# Designing a minibinder against a Fur family transcriptional regulator

The target was a Fur family transcriptional regulator from Gammaproteobacteria.

Target sequence: MTDQKQAILDKASAHCQQLGERLTPKRERLLDLLLAADGPKSAYDLISDHQAAYGEAPAAMSVYRMLNFLVDAGLAHKLATTNQFLACSHISCEHDHEIPQFLICDQCQAVEEVGMQRALMTELKASASQVGFQMGSQQLEVHGLCARCAQAASVADS

Starting binder sequence: SNERERERLAAILKRLLRRQDTDAGDHAISFVEGLMTEGNATEALVSNFLEFIEEAFPDEPEILSTARQLAVLLKEAIRARQ

Computed backbone of the complex, before any changes:
Amino acid sequence: MTDQKQAILDKASAHCQQLGERLTPKRERLLDLLLAADGPKSAYDLISDHQAAYGEAPAAMSVYRMLNFLVDAGLAHKLATTNQFLACSHISCEHDHEIPQFLICDQCQAVEEVGMQRALMTELKASASQVGFQMGSQQLEVHGLCARCAQAASVADS
Amino acid sequence: SNERERERLAAILKRLLRRQDTDAGDHAISFVEGLMTEGNATEALVSNFLEFIEEAFPDEPEILSTARQLAVLLKEAIRARQ
């Protein structure tokens, strides 16, 4: 475990305490698996990863409830389109003014979490309102090509 | 074949779970997809899934019956590989 990862886990634990909750050892292990992942994970993936890393498969209902806890605590995000989870990239960051958006590569499935300023969200909501659409989501999922896949496509075209 | 029957039951189960239109249903669908596509699924993972279904959907007899039938066939396939 790197010093940077341990610092993230320590901040996550402190954050839970501020909410009147506890980052139990089981909850911490699940967050650790999300932090180590190369992309979003389903609960099935995490049960298998837990078996591989810790020698035991946790109950599926326990994983479901722990993931809901991590999302509610702001330590993880759920991708609505795939019902997959990823660790919040801002656990060590004190940005209160940004709304998360997820940039999803359609080619390689890589996901990048970026912040969106509230002023930009307000303009997006205003545009939607011009056609009577009421935006309800607190996060955005945007599909496209990551830098790597975009470079590969540019080379193939040339 | 047992593989075709597993695929048929999985498709039925996912359709039933999708009609629930709940987070628990979506979670269960992802679990079914993992069990069907993984060469390293275990009897413990199948039992783990069935316990989730029984706890999350106790009043859904079609979901329960279909999941139980699928679990039997999945365990049989796992034993045959070992």
């Amino acid at each position: 475990m790197t010093d940077q990862k341990q610092a993230i886990l320590d901040k996550a634990s402190a954050h839970c305490q501020q909410l009147g909750e506890r980052l139990t050892p089981k909850r911490e292990r699940l967050l650790d698996l999300l932090l180590a992942a190369d992309g979003p994970k389903s609960a099935y993936d995490l049960i298998s990863d837990h078996q591989a890393a810790y020698g035991e498969a946790p109950a599926a209902m326990s994983v479901y409830r722990m993931l809901n806890f991590l999302v509610d605590a702001g330590l993880a995000h759920k991708l609505a389109t795939t019902n997959q989870f990823l660790a919040c990239s801002h656990i060590s960051c004190e940005h209160d003014h940004e709304i998360p958006q997820f940039l999803i590569c359609d080619q390689c499935q890589a996901v990048e979490e970026v912040g969106m300023q509230r002023a930009l969200m307000t303009e997006l909501k205003a545009s939607a309102s011009q056609v009577g659409f009421q935006m309800g989501s607190q996060q955005l999922e945007v599909h496209g090509l990551c830098a790597r896949c975009a470079q590969a496509a540019s080379v193939a075209d040339s | 074949s047992n593989e075709r029957e597993r695929e048929r039951l999985a498709a039925i189960l996912k359709r039933l779970l999708r009609r629930q239109d709940t987070d628990a249903g979506d979670h269960a669908i992802s679990f079914v997809e993992g069990l069907m596509t993984e060469g390293n699924a275990t009897e413990a993972l199948v039992s783990n899934f069935l316990e989730f279904i029984e706890e999350a959907f106790p009043d859904e007899p079609e979901i329960l019956s279909t999941a139980r039938q699928l679990a039997v066939l999945l365990k049989e396939a796992i034993r045959a590989r070992q």

Every structure described here, and every gain, loss or tie, was computed rather than measured.

1. N48L, in the binder's third helix, gave a far poorer predicted binder than the starting design. N48 had rested against target A59 and A60 and hydrogen-bonded to the backbone of target P58 and A60. With leucine, the binder could not be placed reliably. Leucine is similar in size but has no side-chain amide, so the missing hydrogen bonds were a likely cause.

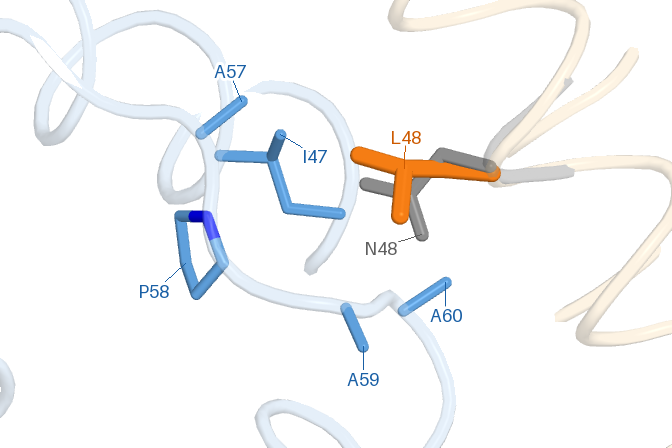
N48L overlaid on the earlier pose near target P58, A59 and A60, with the old side chain gray, the new one orange and target residues blue. Here and below, any dashes link polar atoms that lie close in one sampled model; the description keeps to bonds found in a majority of the models.

2. With A24N, in the second helix, the modelled interaction got weaker. The small alanine had sat against target Y64, whereas the asparagine candidate had no dependable binding arrangement. A larger, polar side chain may have been hard to accommodate beside that aromatic ring. The starting design remained the running best.

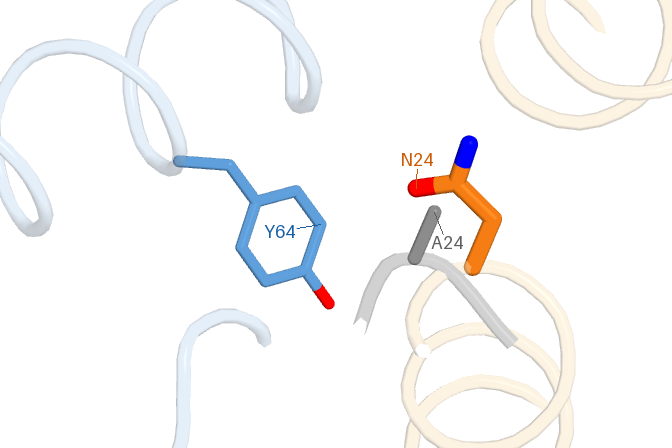
A24N on the binder, shown with target Y64.

3. E38K, in the loop between the second and third helices, made the modelled interaction much stronger. Glutamate had leaned on target Y44 while holding its negative charge close to target D45. Lysine kept the Y44 contact and formed a salt bridge with D45, probably turning repulsion into attraction. Binder N40 also gained packing against Y44, and the backbone of binder A41 hydrogen-bonded to it, while binder D26 stopped packing against target N83. This candidate became the running best.

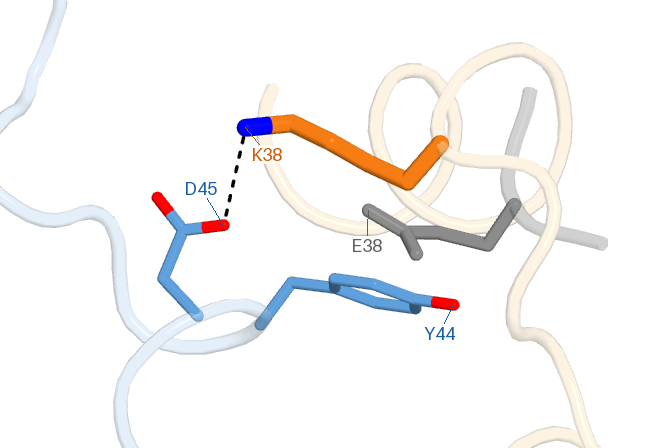
E38K on the binder, beside target Y44 and D45.

4. N40Y, in the same loop, was a poorer predicted binder than the running best. Asparagine had both touched target Y44 and hydrogen-bonded to it. Tyrosine still touched Y44 and reached target S48, but the hydrogen bond disappeared, as did the one from the backbone of binder A41. The added surface apparently did not make up for the polar fit of asparagine.

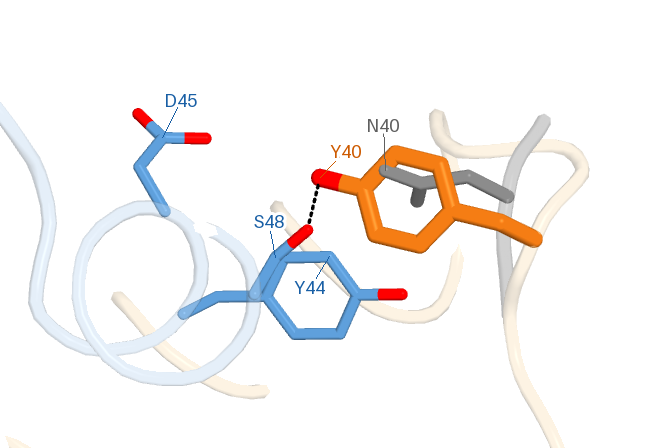
N40Y on the binder, with target Y44, D45 and S48.

5. The third-helix change F52W weakened the modelled interaction sharply. Tryptophan met the same target residues as phenylalanine: A60, M61 and Y64. Elsewhere, binder F31 lost target A60, binder N40 stopped packing against target Y44, and binder H27 traded target A43 for N83 and F85. The larger ring may have fitted only by disturbing the surrounding interface.

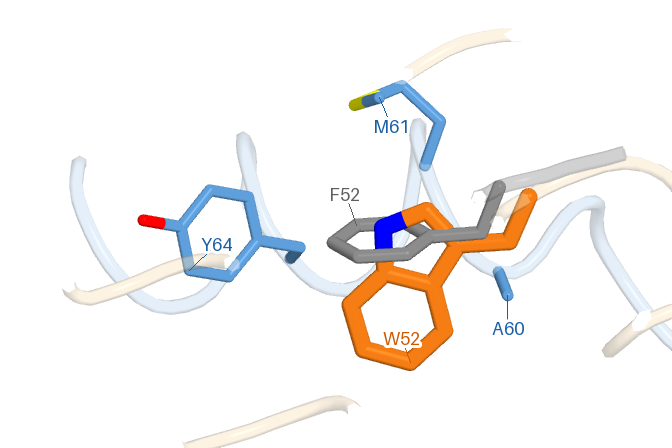
F52W on the binder, among target A60, M61 and Y64.

6. F52L, at the same site, produced a poorer predicted binder, though the drop was smaller than with tryptophan. Leucine also reached target A60, M61 and Y64. Binder H27 gained a backbone hydrogen bond to target Y64 but left target A43. The salt bridge from binder D23 to target K78 was lost, along with the bond from binder A41 to target Y44. Leucine presumably filled this patch less well than a flat phenyl ring.

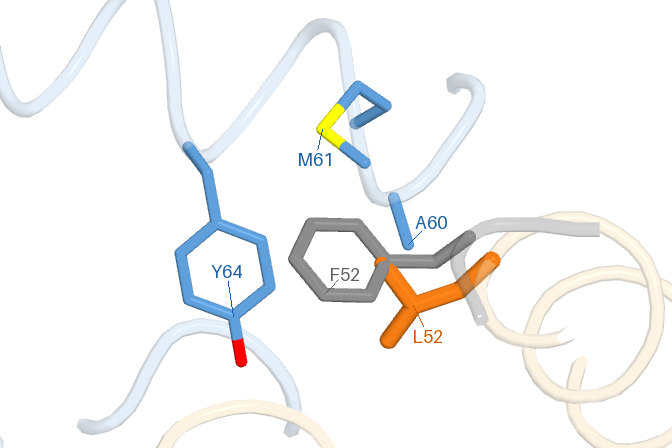
F52L on the binder, with target A60, M61 and Y64.

7. D26T, in the second helix, left the modelled interaction about the same. Both residues hydrogen-bonded to target N83 through their backbone. Such a bond does not require a particular side chain, which may explain the tolerance. The running best kept D26.

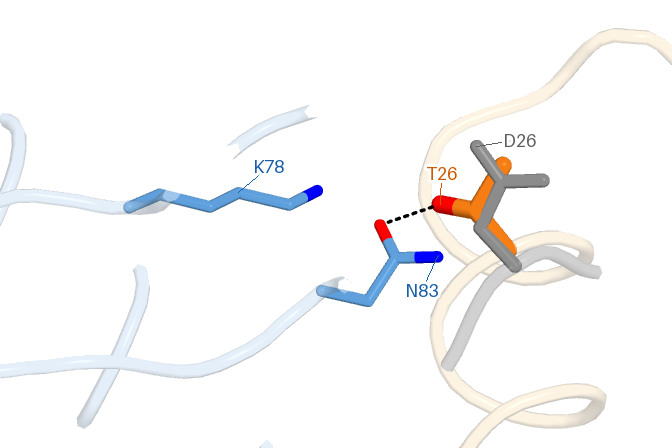
D26T on the binder, near target K78 and N83.

8. F31M, further along the second helix, was about as good a predicted binder as the running best. Phenylalanine had contacted target Y44, I47 and A60, and methionine retained Y44 and I47. Packing was lost between binder L45 and target I47, and between binder N40 and target Y44. Meanwhile, binder H27 reached target V63 and hydrogen-bonded to the backbone of target A60, and binder D26 settled against target N83. Gains and losses may have cancelled, and the change was not kept.

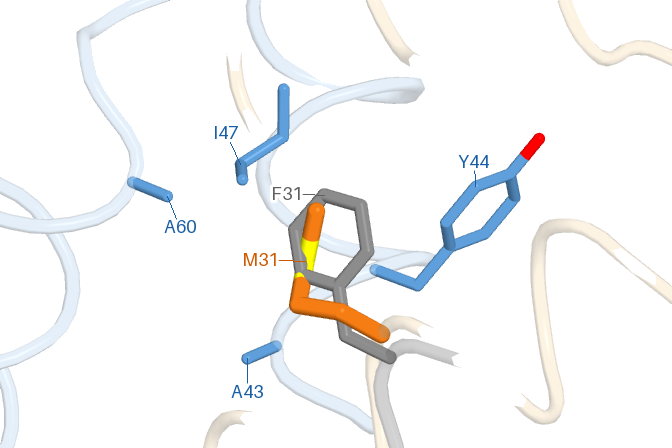
F31M on the binder, with target A43, Y44, I47 and A60.

9. The modelled interaction got weaker with S30D, also in the second helix. Serine had only grazed target S42, T82 and N83, and aspartate was similarly tentative with target S42, A43, Y44 and N83. These faint contacts did not explain the result, although bringing a charge near an interface without a partner can be costly.

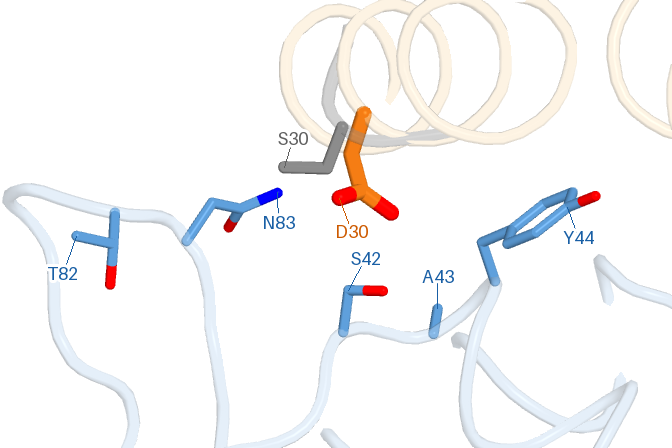
S30D on the binder, near target S42, A43, Y44, T82 and N83.

10. D23Q, near the start of the second helix, made little difference to predicted binding. The aspartate's salt bridge with target K78 gave way to glutamine resting against target Y64. Either the new contact compensated or the bridge had contributed little, as is common for charge pairs exposed to water. D23 stayed.

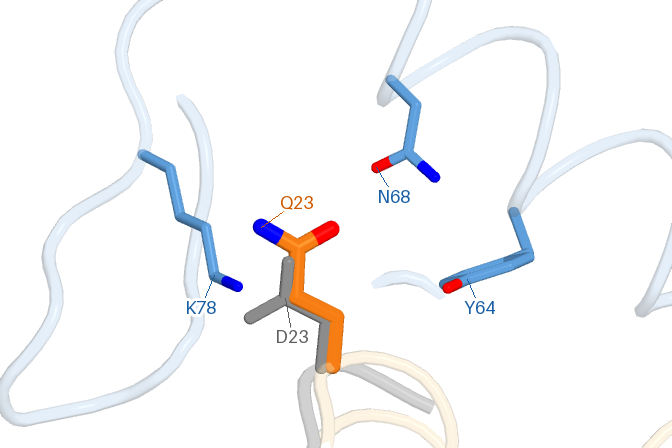
D23Q on the binder, with target Y64, N68 and K78.

11. The candidate carrying D26S was neither a better nor a poorer predicted binder. The backbone hydrogen bond to target N83 faded to a glancing contact, and binder N40 no longer packed against target Y44. Neither interaction appeared essential in this setting, and the running best was unchanged.

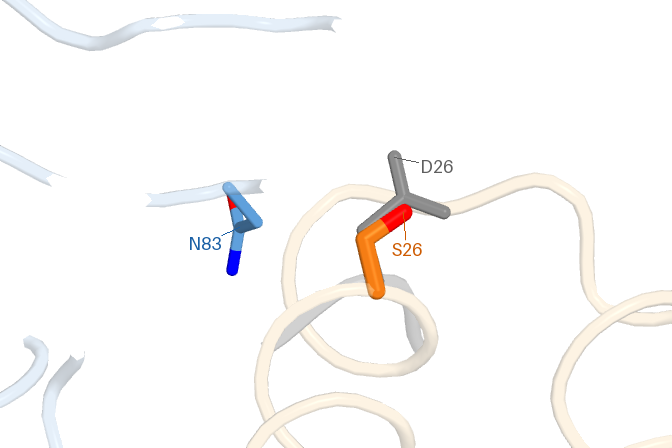
D26S on the binder, beside target N83.

12. With D26E, the modelled interaction held steady. Glutamate kept the negative charge on a longer side chain and preserved the backbone hydrogen bond to target N83. Threonine, serine and glutamate had now all matched aspartate, suggesting that neither charge nor exact length mattered much here. The change was not carried forward.

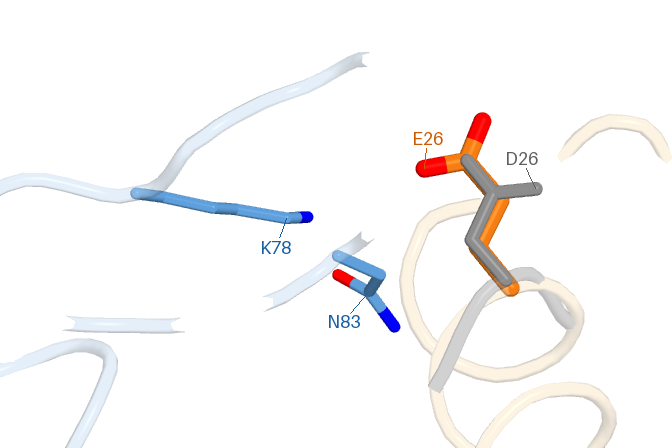
D26E on the binder, with target K78 and N83.

13. K38M, back in the loop, gave a much poorer predicted binder. Lysine had lain against target Y44 and paired with target D45, but methionine made no lasting contact with the target. Binder D26 gained packing against target N83, and binder H27 moved from target A43 to F85. Since both a negative and a neutral side chain fell far short of lysine, the positive charge itself probably mattered, beyond simply relieving repulsion.

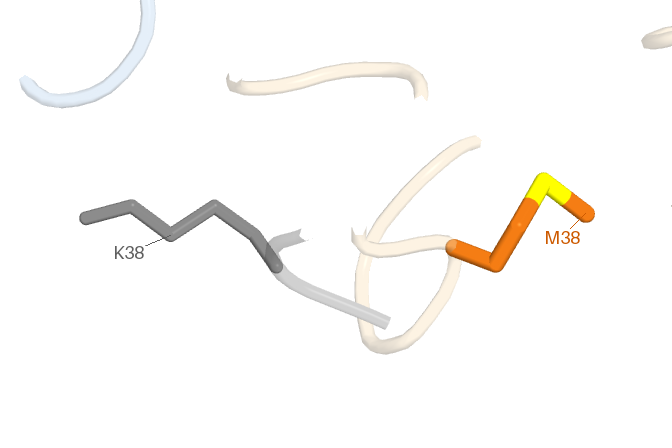
K38M, with the earlier binder overlaid on the new pose.

14. F52K, in the third helix, made the modelled interaction far weaker. Where phenylalanine had nestled among target A60, M61 and Y64, lysine left the complex without a trustworthy arrangement. Burying a charge in that largely nonpolar patch was probably unfavorable. Together with the tryptophan and leucine candidates, this pointed to a site sensitive to both shape and polarity.

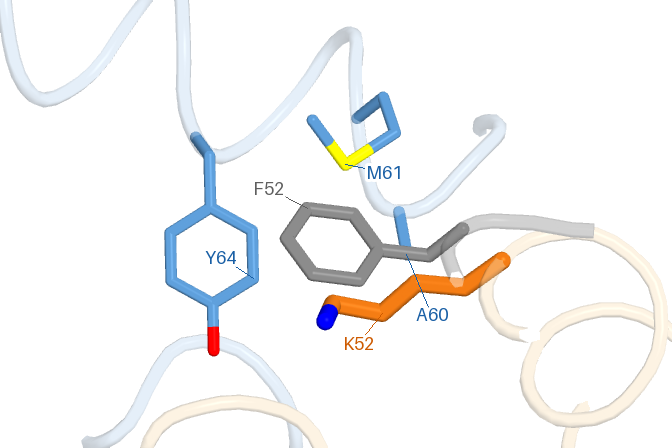
F52K on the binder, shown with target A60, M61 and Y64.

15. F49I, also in the third helix, gave a better predicted binder. Phenylalanine had made no consistent target contact, whereas isoleucine packed against target Y44. Binder F31 picked up target A43, and binder H27 exchanged A43 for target F85. Target Y44 lost its packing with binder N40 and its bond to the backbone of binder A41. The smaller, branched side chain may have let the helices sit more snugly around Y44. F49I joined E38K in the running best.

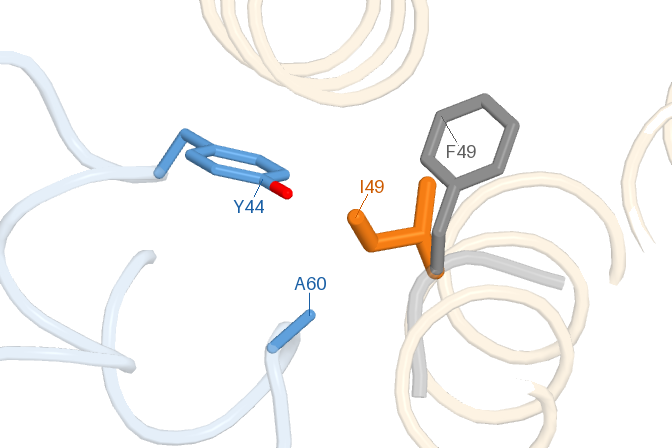
F49I on the binder, near target Y44 and A60.

16. After G34V, in the second helix, the modelled interaction was much weaker. Glycine had just brushed target Y44. Valine found no stable contact, and the binder shifted on the target. Binder A24 came away from target Y64, and the running best's salt bridges from binder D26 to target K78 and from binder K38 to target D45 both broke. Having no side chain probably allowed a close approach that valine blocked.

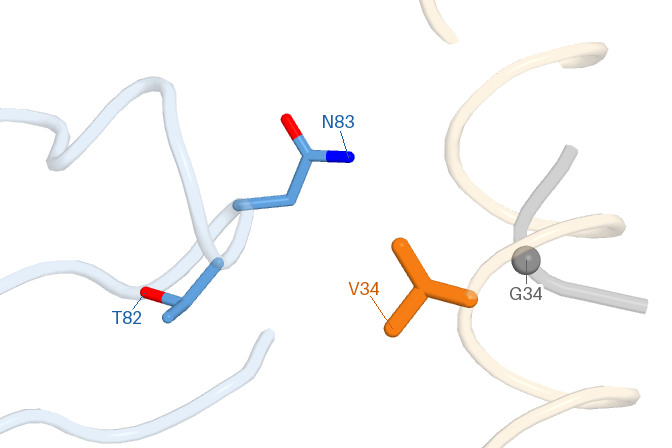
G34V, with the earlier binder overlaid on the new pose and target T82 and N83 drawn.

17. I12R, in the first helix, had no clear effect on predicted binding. Neither isoleucine nor arginine engaged the target in any sustained way, which likely explained why so large a chemical change passed unnoticed. The running best retained I12.

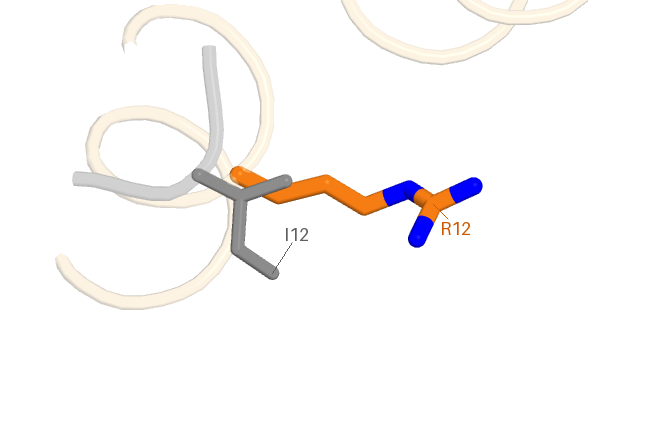
I12R on the binder, showing the old and new side chains.

18. N48T, in the third helix, yielded a far poorer predicted binder. Threonine still sat against target A59 and A60 but did not reproduce the hydrogen bonds to the backbone of target P58 and A60. Binder A24 also lost target Y64, and binder D26 lost its salt bridge with target K78. With both leucine and the shorter, polar threonine faring badly, the reach and geometry of the asparagine amide seemed to be what counted.

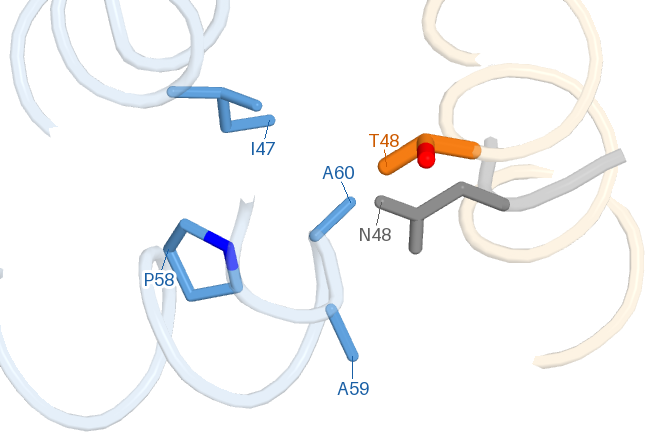
N48T on the binder, with target I47, P58, A59 and A60.

The best design overall was candidate 15, which carried E38K/F49I. It was a far better predicted binder than the starting design, and its interface was modelled with confidence.

Final binder sequence: SNERERERLAAILKRLLRRQDTDAGDHAISFVEGLMTKGNATEALVSNILEFIEEAFPDEPEILSTARQLAVLLKEAIRARQ

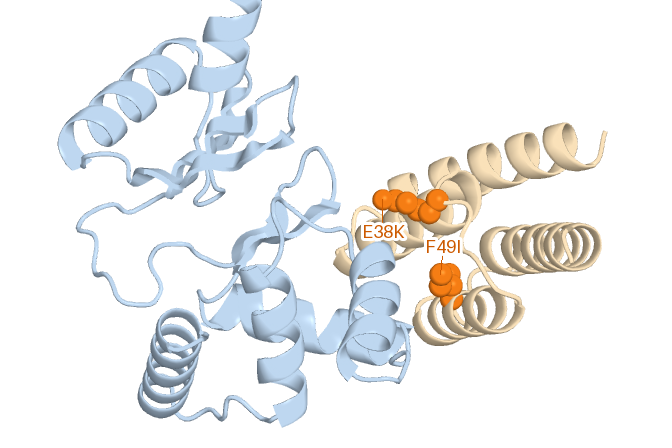
The final complex, with the target pale blue, the binder pale orange and the side chains changed by E38K/F49I as orange spheres.

On this target, the predictions favored nonpolar cover around two tyrosines. Target Y44 was surrounded by binder F31, L35, L45 and I49, with F31 and L45 also reaching target I47. Isoleucine beat phenylalanine at binder position 49, and methionine was an acceptable substitute at 31. Target Y64 was met by binder A24, H27 and F52. Phenylalanine was the preferred residue of those tried at 52, and alanine did better than asparagine at 24. Binder H27, L35 and L45 were never varied, so their roles rested on contacts alone.

The predictions also favored well-placed polar groups on the binder: lysine at 38 to pair with target D45, asparagine at 48 to hydrogen-bond to the target backbone at P58 and A60, and asparagine at 40 to hydrogen-bond to target Y44. Binder positions 12, 23 and 26 tolerated the changes tried, even though D23 and D26 both paired with target K78 in the final model.

The computed results argued against a negative or neutral residue at binder position 38, aspartate at 30, tyrosine at 40, a charge or a larger ring at 52, and giving up the amide at 48. They also favored leaving glycine at 34, where the binder appeared to need room to lie close to target Y44.